Nanobody against a DUF7352 domain protein: what each replacement does at the interface

The target is a DUF7352 domain-containing protein, "DUF" meaning a domain of unknown function. The sequence used here may be only one domain of it.

Target sequence: MKTVHKFKLNSDGELNRIALREGYRVIKSDFIVSEKAVFIWVEQPLNVTAGEVTGYFRVVRSGQPIPPAYRHVDTALDEFTPEAYHVYEVPEELAQKELNEDAA

The site combines three surfaces. A helical stretch near the C-terminus offers L94, K97, E98, E101 and D102, so it is mostly acidic. A loop running from G63 to P68, with Y70 just beyond, is rich in proline and largely greasy. Between them lie R58, on a strand, and a small loop with D12, G13 and E14. A binder therefore faces negative charge, one prominent positive charge and a hydrophobic patch.

The binder is a nanobody, a single antibody domain that makes contact mainly through three loops, CDR1, CDR2 and CDR3. Residues are numbered straight along the chain, not by an antibody scheme.

Starting binder sequence: QVQLVESGGGLVQAGGSLRLSCAASGYTGRLEIMGWYRQAPGKERELVAGIYRLDDSTYYADSVKGRFTISRDNAKNTVYLQMNSLKPEDTAVYYCAAVNLRKYSKMYWGQGTQVTVSS

Predicted structure:
């Protein structure tokens, strides 16, 4: 059995850390004008045997360079500006390396 | 604030080589990605090559793969673009760029250096 939850992302380039269940899948992103924010909808298992993991995401803008190991998830459009917000998943190893440098 | 200064541009015959340099100074945070963009007259600025600090991974545009090499000197906060087997199509203004991926993703730009490849 599965469910879908909505999560707000920081779109300023910050590393987003989201508590999720193992086996999650991002199914959509959108830009909500009234919130001035990118959201993702994440499909997740409901079964008690699914472990907890952290999903790592970064929102990038068109023309910005992107580390090669990042995986594109979806792109949210603000059709009025217009603007595109590209959602990337950050590999856990790189996310942890970044976070460890912040703690130092 | 961050300042990026390019050097090494010029005029070269097709098949020749140039080495661009970009020195970074005055940073107030981490520059996670440094790289090179180019803009030819009448065209949009395009990413040519980049290097990521955390894992030294590199990116190259398809049009320059095998001909251009990006490298970094950790001691000098300097990136280089070695351009070999130059073609007239490589003629452009080349811009050094740097990105702080943290807090308000910021692009920093150099002034640009002209590269002209004659046939």
């Amino acid at each position: 059995m599965k469910t879908v939850h909505k999560f707000k992302l920081n779109s300023d380039g910050e590393l987003n850390r989201i508590a999720l269940r193992e086996g999650y899948r991002v199914i959509k992103s959108d830009f909500i004008v009234s919130e001035k924010a990118v959201f993702i909808w994440v499909e997740q298992p409901l079964n008690v045997t699914a472990g907890e993991v952290t999903g790592y995401f970064r929102v990038v803008r068109s023309g910005q360079p992107i580390p090669p190991a990042y995986r594109h998830v979806d792109t949210a459009l603000d059709e009025f500006t217009p603007e595109a917000y590209h959602v990337y998943e950050v590999p856990e190893e790189l996310a942890q390396k970044e976070l460890n440098e912040d703690a130092a | 604030q961050v300042q990026l200064v390019e050097s090494g541009g010029g005029l070269v015959q097709a098949g020749g080589s140039l080495r661009l340099s970009c020195a970074a100074s005055g940073y107030t945070g981490r520059l996670e990605i440094m790289g090179w963009y180019r803009q030819a007259p009448g065209k949009e600025r395009e990413l040519v090559a980049g290097i990521y600090r955390l894992d030294d991974s590199t990116y190259y545009a398809d049009s320059v793969k095998g001909r251009f090499t990006i490298s970094r000197d950790n001691a000098k906060n300097t990136v280089y673009l070695q351009m070999n087997s130059l073609k007239p199509e490589d003629t452009a203004v080349y811009y050094c760029a740097a990105v702080n991926l943290r807090k308000y993703s910021k692009m920093y730009w150099g002034q640009g250096t002209q590269v002209t490849v004659s046939s």

Nothing here was tested at the bench: the structures are computed models, and so is every verdict on binding. Each variant was compared with the current lead, and its replacements were kept only if it was predicted to bind better.

1. Y104->F with S105->R, both in CDR3. This variant is likely to bind the target less avidly than the current lead, so the starting binder stayed in place. Binder Y104 had rested against target D12, and S105 had paired with D12 backbone to backbone. F104 still reached D12, along with target S11 and R61, but R105 made only light contact with target R61 and Q64, and the backbone pairing was gone. Placing an arginine near R61, another positive charge, probably didn't help.

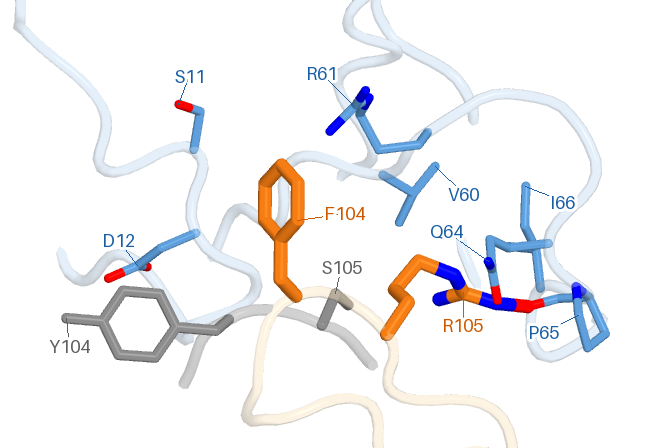
Close-up of Y104->F and S105->R, with the old side chains in gray, the new ones in orange and target residues including S11, D12, R61 and Q64 in blue. Only one of the repeated predictions is pictured each time, with dashes for its possible hydrogen bonds; the text counts only contacts that most of the models share.

2. D55->T in CDR2 with R102->P in CDR3. Think of the pair as a predicted downgrade to binding; the lead didn't change. Binder D55 had sat against target L94. R102 had formed salt bridges with target E98 and D102, while lying close to the like-charged R58. The model gave no trustworthy placement for the variant, so its new contacts can't be read. One likely factor is that proline has no charge with which to answer E98 and D102.

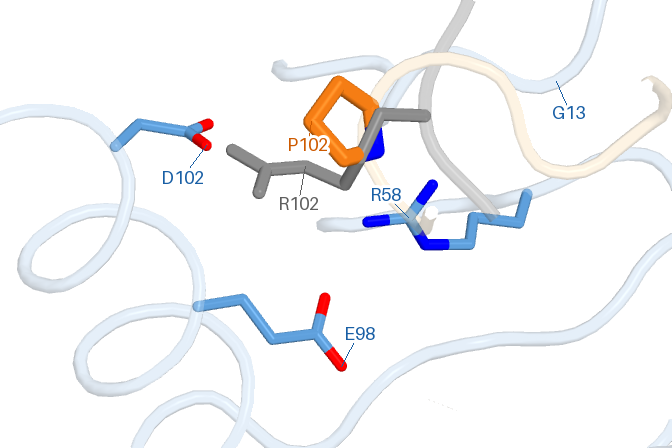
Close-up of R102->P, with target residues G13, R58, E98 and D102 drawn.

3. L31->K in CDR1 with R102->K in CDR3. Against the current lead, this pair is predicted to leave the binder a better binder, and both replacements were carried forward. Binder L31 had made no steady contact. K31 lay against target E98 and E101 and formed a salt bridge with D102, despite having R58 nearby. K102 kept only light contacts, with G13, E14 and D102. Elsewhere, binder Y52 gained a hydrogen bond to E98, while R30 and R53 lost some of their links to the acidic helix. A plausible reading is that a positive charge at 31 suits this acidic surface, but the two changes were never separated.

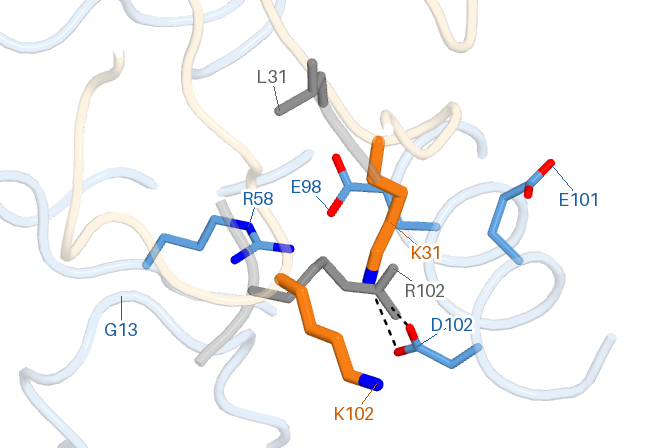
Close-up of L31->K and R102->K, with target residues G13, R58, E98, E101 and D102 drawn.

4. R30->M in CDR1 with L101->W in CDR3. This variant is predicted to show far weaker binding than the current lead, and neither replacement was kept. Binder R30 had held a salt bridge with target E101, and L101 had a hydrogen bond from its backbone to R58. No reliable pose came back for the variant, so the fate of those contacts is unknown. Methionine can't replace arginine's charge opposite E101, which may account for part of the loss; the much bulkier tryptophan may account for some as well.

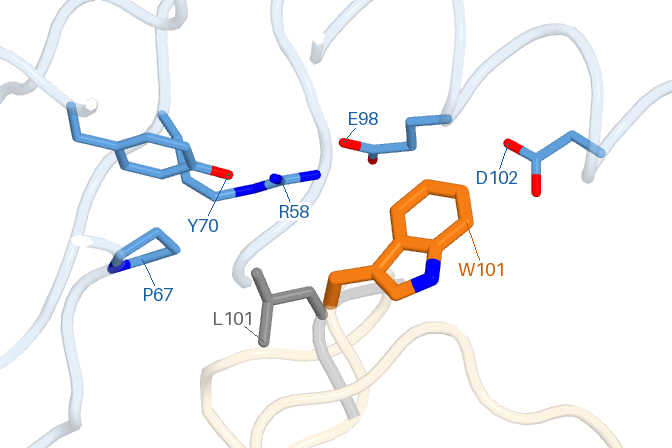
Close-up of L101->W, with target residues R58, P67, Y70, E98 and D102 drawn.

5. Y52->W with S57->N, both in CDR2. The pair is predicted to be a large loss for binding, and the lead stood. Binder Y52 had nestled against target P67 and L94 while hydrogen-bonding to E98, and S57 had touched P68. The variant's pose was too uncertain to interpret. Tryptophan is aromatic too, but it is larger and lacks tyrosine's hydroxyl, so it may not satisfy the greasy and polar neighbors together.

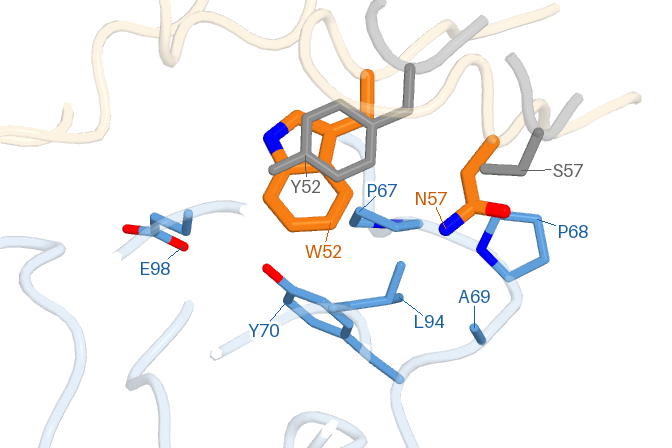
Close-up of Y52->W and S57->N, with target residues including P67, P68, L94 and E98 drawn.

6. V99->F with Y104->N, both in CDR3. This variant is likely to bind the target far more avidly than the current lead, and both replacements were carried forward. Binder V99 had touched target P65; F99 covered P65 and Q64. Y104 had been well engaged, contacting G13, R58, V60 and Q64 and hydrogen-bonding to Q64 and P65. N104 gave all that up for a backbone-to-backbone hydrogen bond with D12, and K103 came to rest against D12 as well. The larger aromatic surface at 99 probably suits the proline, though the contacts can't say how much each replacement contributed.

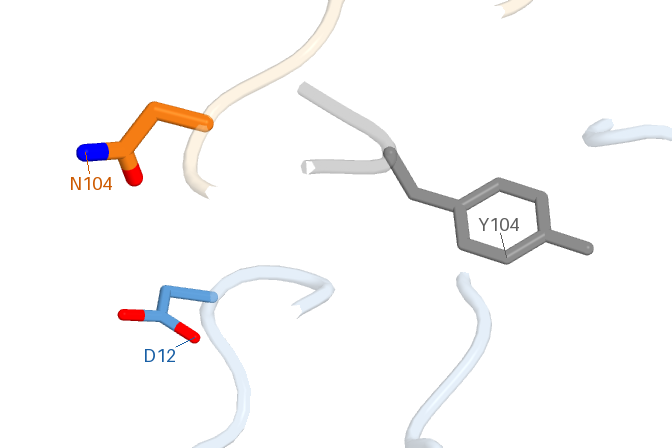
Close-up of Y104->N, with the old binder laid onto the new pose and target residue D12 drawn.

7. K31->N in CDR1 with T58->W in CDR2. Think of this pair as a predicted downgrade to binding, so K31 and T58 stayed. Binder N31 kept a foothold on target E98, with a hydrogen bond, but lost the contact with E101 and the salt bridge with D102. K102 picked up a salt bridge with D102 in its place. W58 touched P68 only lightly, just as T58 had. The loss of positive charge at 31 is a reasonable suspect, although the tryptophan can't be cleared.

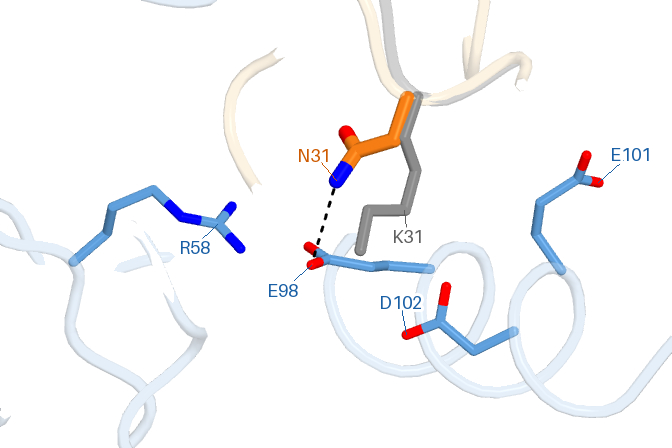
Close-up of K31->N, with target residues R58, E98, E101 and D102 drawn.

8. S57->D in CDR2 with N104->D in CDR3. Against the current lead, this pair is predicted to leave binding about where it was, so the lead was retained. Binder D57 sat against target P68 just as S57 had. D104 preserved the backbone pairing with D12, even though its side chain brought a second negative charge close by. Y37, in the framework, lost its hydrogen bond to the backbone of G63, while K103 gained contact with E14. Largely preserved contacts at both edited positions fit the flat result.

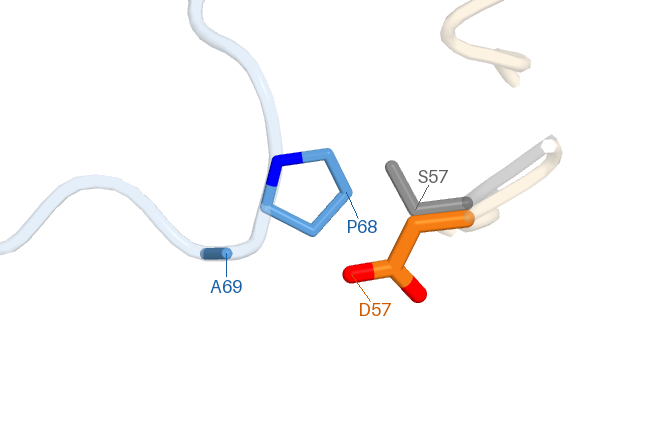
Close-up of S57->D, with target residues P68 and A69 drawn.

9. K103->Q with N104->D, neighbors in CDR3. This variant is predicted to show weaker binding than the current lead, and it was set aside. Binder Q103 still lay against target D12, but without lysine's positive charge. D104 now made only slight contact with D12, and the backbone pairing was lost. L101 also let go of R58. With D104 but no lysine beside it, the binder had less to offset the negative charge of D12, which may explain the drop.

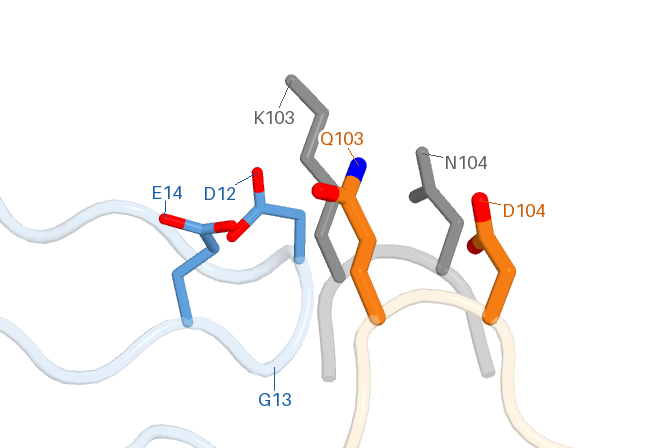
Close-up of K103->Q and N104->D, with target residues D12, G13 and E14 drawn.

10. F99->L with K103->E, both in CDR3. The pair is predicted to be a large loss for binding, and the lead was unchanged. Binder L99 still touched target Q64 and P65, as F99 had, but with a smaller, non-aromatic side chain. E103 lost K103's contact with D12, and N104's backbone pairing with D12 went too. L101 also came away from P67 and Y70. Putting a negative charge near D12 is the likeliest problem, since like charges repel.

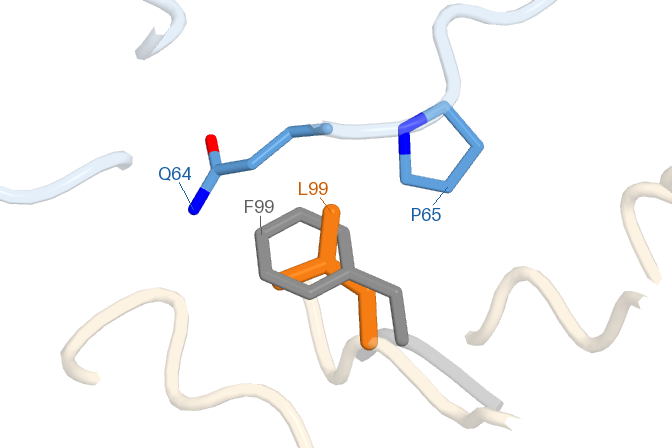
Close-up of F99->L, with target residues Q64 and P65 drawn.

11. K31->S with I33->L, both in CDR1. This variant is likely to bind the target far less avidly than the current lead, so both original residues remained. Binder S31 only grazed target E98, losing K31's salt bridge with D102 and its contact with E101. L33 touched the same P65, I66 and P67 that I33 had. Y52 also lost its hydrogen bond to E98. Serine is short and uncharged, a poor stand-in for lysine beside an acidic helix, though the contacts don't rule out a cost from leucine.

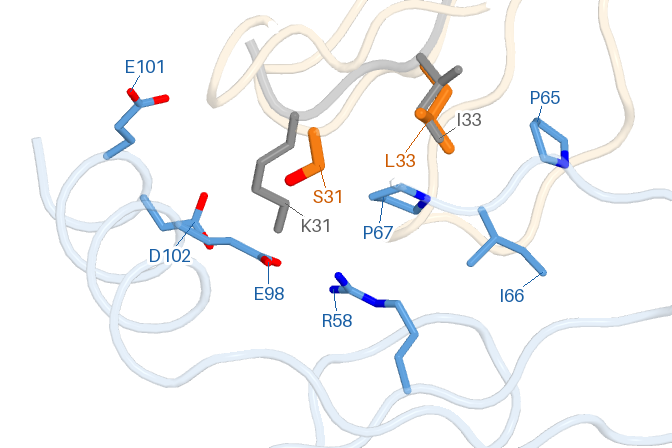
Close-up of K31->S and I33->L, with target residues including P65, I66, P67, E98 and D102 drawn.

12. R30->D with K31->R, both in CDR1. Think of this pair as a large predicted downgrade to binding; nothing was carried forward. Binder R30 had made a salt bridge with target E101, plus a hydrogen bond from its backbone. D30 instead put a negative charge close to E101. R31 kept the salt bridge with D102 and the contact with E98, but not the contact with E101. The reversed charge at 30 is the most likely culprit.

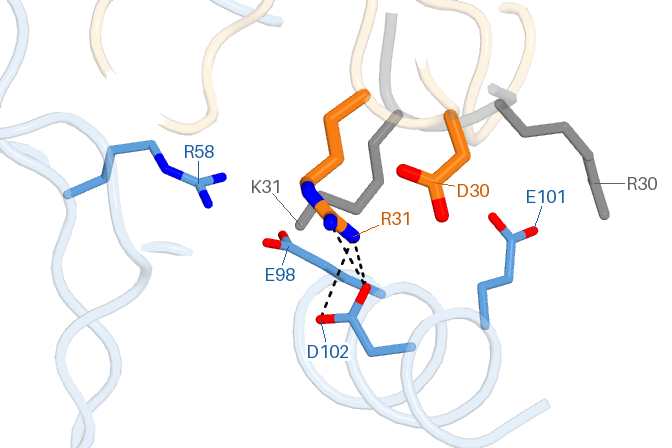
Close-up of R30->D and K31->R, with target residues R58, E98, E101 and D102 drawn.

13. Y52->F in CDR2 with L101->I in CDR3. Against the current lead, this pair is predicted to leave the binder a poorer binder, and the lead was kept. Binder F52 held on to target P67 and L94 but lost the hydrogen bond to E98, as expected without a hydroxyl. I101 kept contact with R58 and P67 but lost Y70 and its backbone hydrogen bond to R58. New salt bridges from R53 to E101 and from K102 to D102 apparently didn't make up for this.

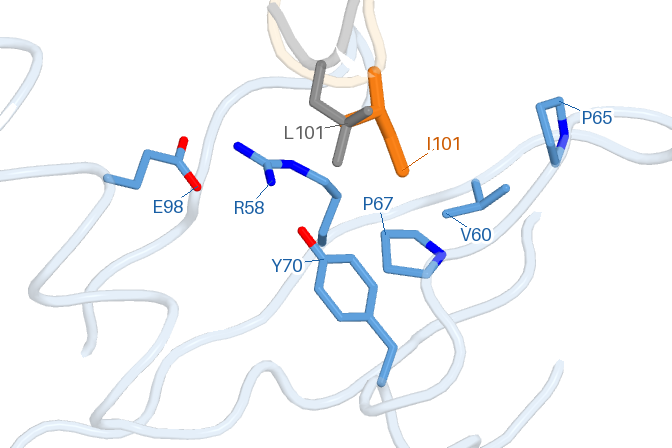
Close-up of L101->I, with target residues including R58, P65, P67 and Y70 drawn.

14. I33->F in CDR1 with Y52->S in CDR2. This variant is expected to show far weaker binding than the current lead, and it was dropped. Binder I33 had been in contact with target P65, I66 and P67, and Y52 with P67, L94 and E98. The model couldn't settle on a dependable pose, so the new contacts are unknown. Serine is much smaller than tyrosine and has no ring to cover P67 and L94, which probably contributed.

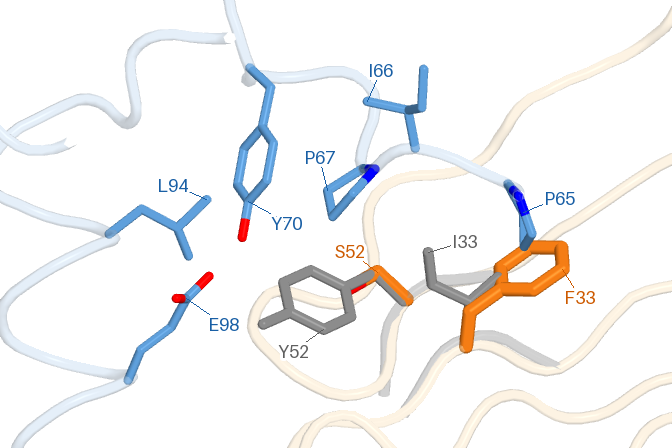
Close-up of I33->F and Y52->S, with the variant laid onto the earlier design's pose and target residues including P65, I66, P67, L94 and E98 drawn.

15. I33->T in CDR1 with D55->T in CDR2. The pair is predicted to be a large loss for binding, so I33 and D55 stayed. Binder I33 had covered the greasy P65, I66 and P67 of the target, while D55 had rested against L94. Again there was no pose firm enough to interpret. Threonine is more polar than isoleucine, a likely handicap against that hydrophobic loop; the share due to position 55 is unclear.

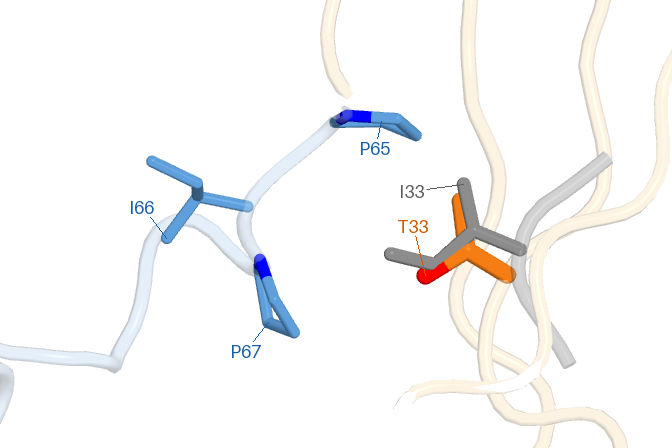
Close-up of I33->T, with target residues P65, I66 and P67 drawn.

16. K102->I with M107->K, both in CDR3. This variant is likely to bind the target far less avidly than the current lead, which remained as it was. Binder K102 had only light contacts, with target D12, G13 and R58, and I102 had no steady ones. M107 had sat firmly against P65, whereas K107 made slight contact with P65 and G63. L101 and Y37 lost contacts too. Swapping a greasy side chain for a charged one beside a proline is a probable cause.

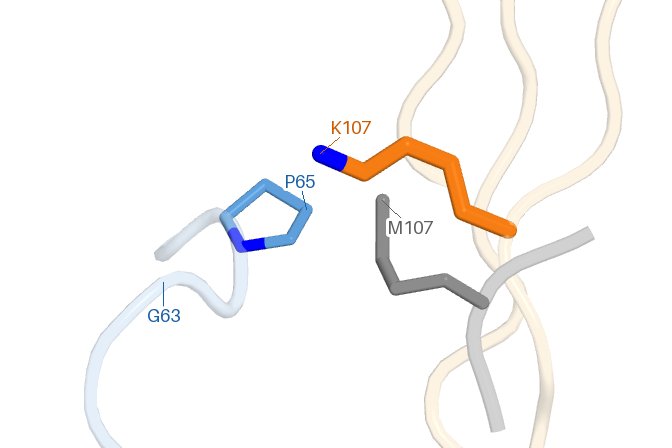
Close-up of M107->K, with target residues G63 and P65 drawn.

17. L54->T with D55->I, neighbors in CDR2. Think of this pair as a large predicted downgrade to binding, and the lead held. Binder L54 had lain against target K97 and E98, and D55 against L94. The variant's pose was not dependable, so the contacts don't explain the result. Threonine's smaller, more polar side chain may cover the helix less well, but isoleucine at 55 could be equally to blame.

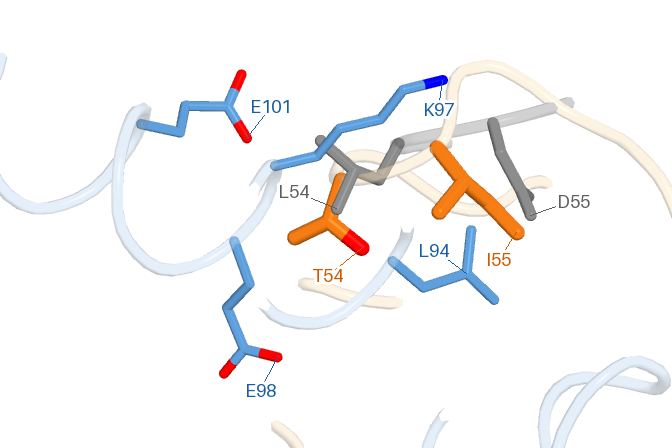
Close-up of L54->T and D55->I, with target residues L94, K97, E98 and E101 drawn.

18. Y59->L in CDR2 with L101->M in CDR3. Against the current lead, this pair is predicted to leave the binder a better binder, and both replacements were carried forward. Binder Y59 had only brushed target P68, while L59 sat squarely against it. M101 kept everything L101 had: contact with R58, P67 and Y70, and the backbone hydrogen bond to R58. A greasy leucine beside a proline is a sensible match, but any separate benefit from methionine doesn't show in the contacts.

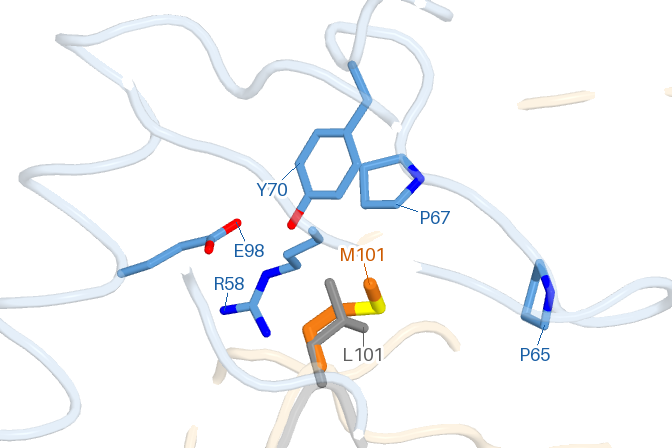
Close-up of L101->M, with target residues R58, P65, P67, Y70 and E98 drawn.

19. I33->Y in CDR1 with Y52->N in CDR2. This variant is predicted to show far weaker binding than the current lead, and neither replacement was kept. Binder I33 had still been covering target P65, I66 and P67, and Y52 had still been joining P67, L94 and E98. No trustworthy pose emerged, so the lost contacts can't be itemized. Asparagine is small and polar, with no ring to cover P67 and L94, which is one likely reason.

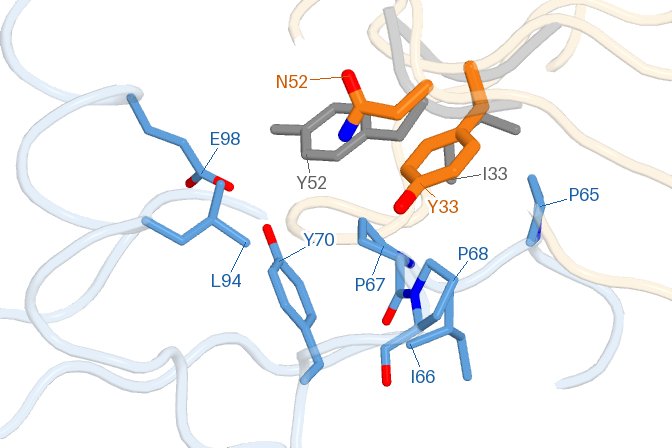
Close-up of I33->Y and Y52->N, with the variant laid onto the earlier design's pose and target residues including P65, I66, P67, L94 and E98 drawn.

The best design overall is therefore the lead from variant 18. It carries L31->K, Y59->L, V99->F, L101->M, R102->K and Y104->N, and it is predicted to bind far better than the starting binder.

Final binder sequence: QVQLVESGGGLVQAGGSLRLSCAASGYTGRKEIMGWYRQAPGKERELVAGIYRLDDSTLYADSVKGRFTISRDNAKNTVYLQMNSLKPEDTAVYYCAAFNMKKNSKMYWGQGTQVTVSS

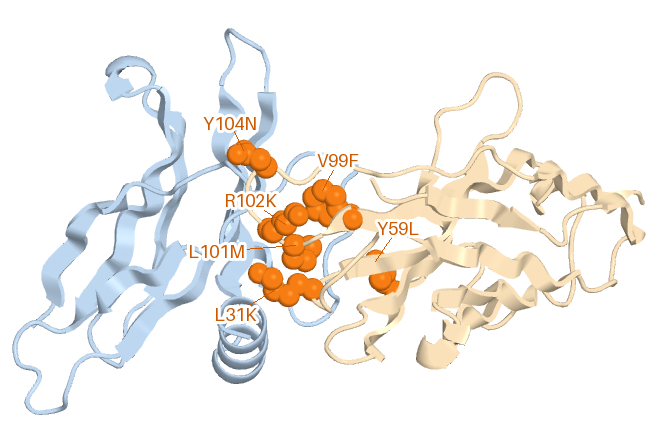
The whole final complex, with the target in pale blue, the binder in pale orange and the side chains that differ from the start shown as orange spheres.

What does this target want from a binder? Every variant changed two positions at once, so these lessons are what the predictions favor, not proof about single residues.

Facing the acidic helix, the predictions favor positive charge in CDR1: arginine at 30, opposite E101, and lysine at 31, near E98, E101 and D102. Methionine or aspartate at 30, and asparagine or serine at 31, all appeared in variants predicted to bind less well. Arginine at 31 was tried only alongside the poor R30->D, so it remains an open question.

Against the proline-rich loop, they favor greasy side chains of the right shape: isoleucine at 33, phenylalanine at 99, methionine at 107 and leucine at 59. Position 33 looks especially strict, since leucine, phenylalanine, threonine and tyrosine all came with large predicted losses. At 101, leucine and methionine both fit well, while isoleucine and tryptophan fell in variants that were predicted to be poorer.

Position 52 bridges the two surfaces, and tyrosine suits it, with a ring for P67 and L94 and a hydroxyl that can reach E98. Tryptophan, phenylalanine, serine and asparagine were all in losing pairs. L54 and D55 are also best left alone on this evidence.

Near D12, the predictions favor keeping lysine at 103 and avoiding a negative charge at that position. Asparagine at 104 works, and aspartate there was tolerated only while K103 was present. Position 57 accepted aspartate without a predicted cost.

In short, the predictions favor positive charge toward the helix and D12, snug hydrophobic cover over the prolines, and a tyrosine where the two meet. They speak against acids at 30 or 103, and against polar or charged side chains where the binder covers P65 to P67.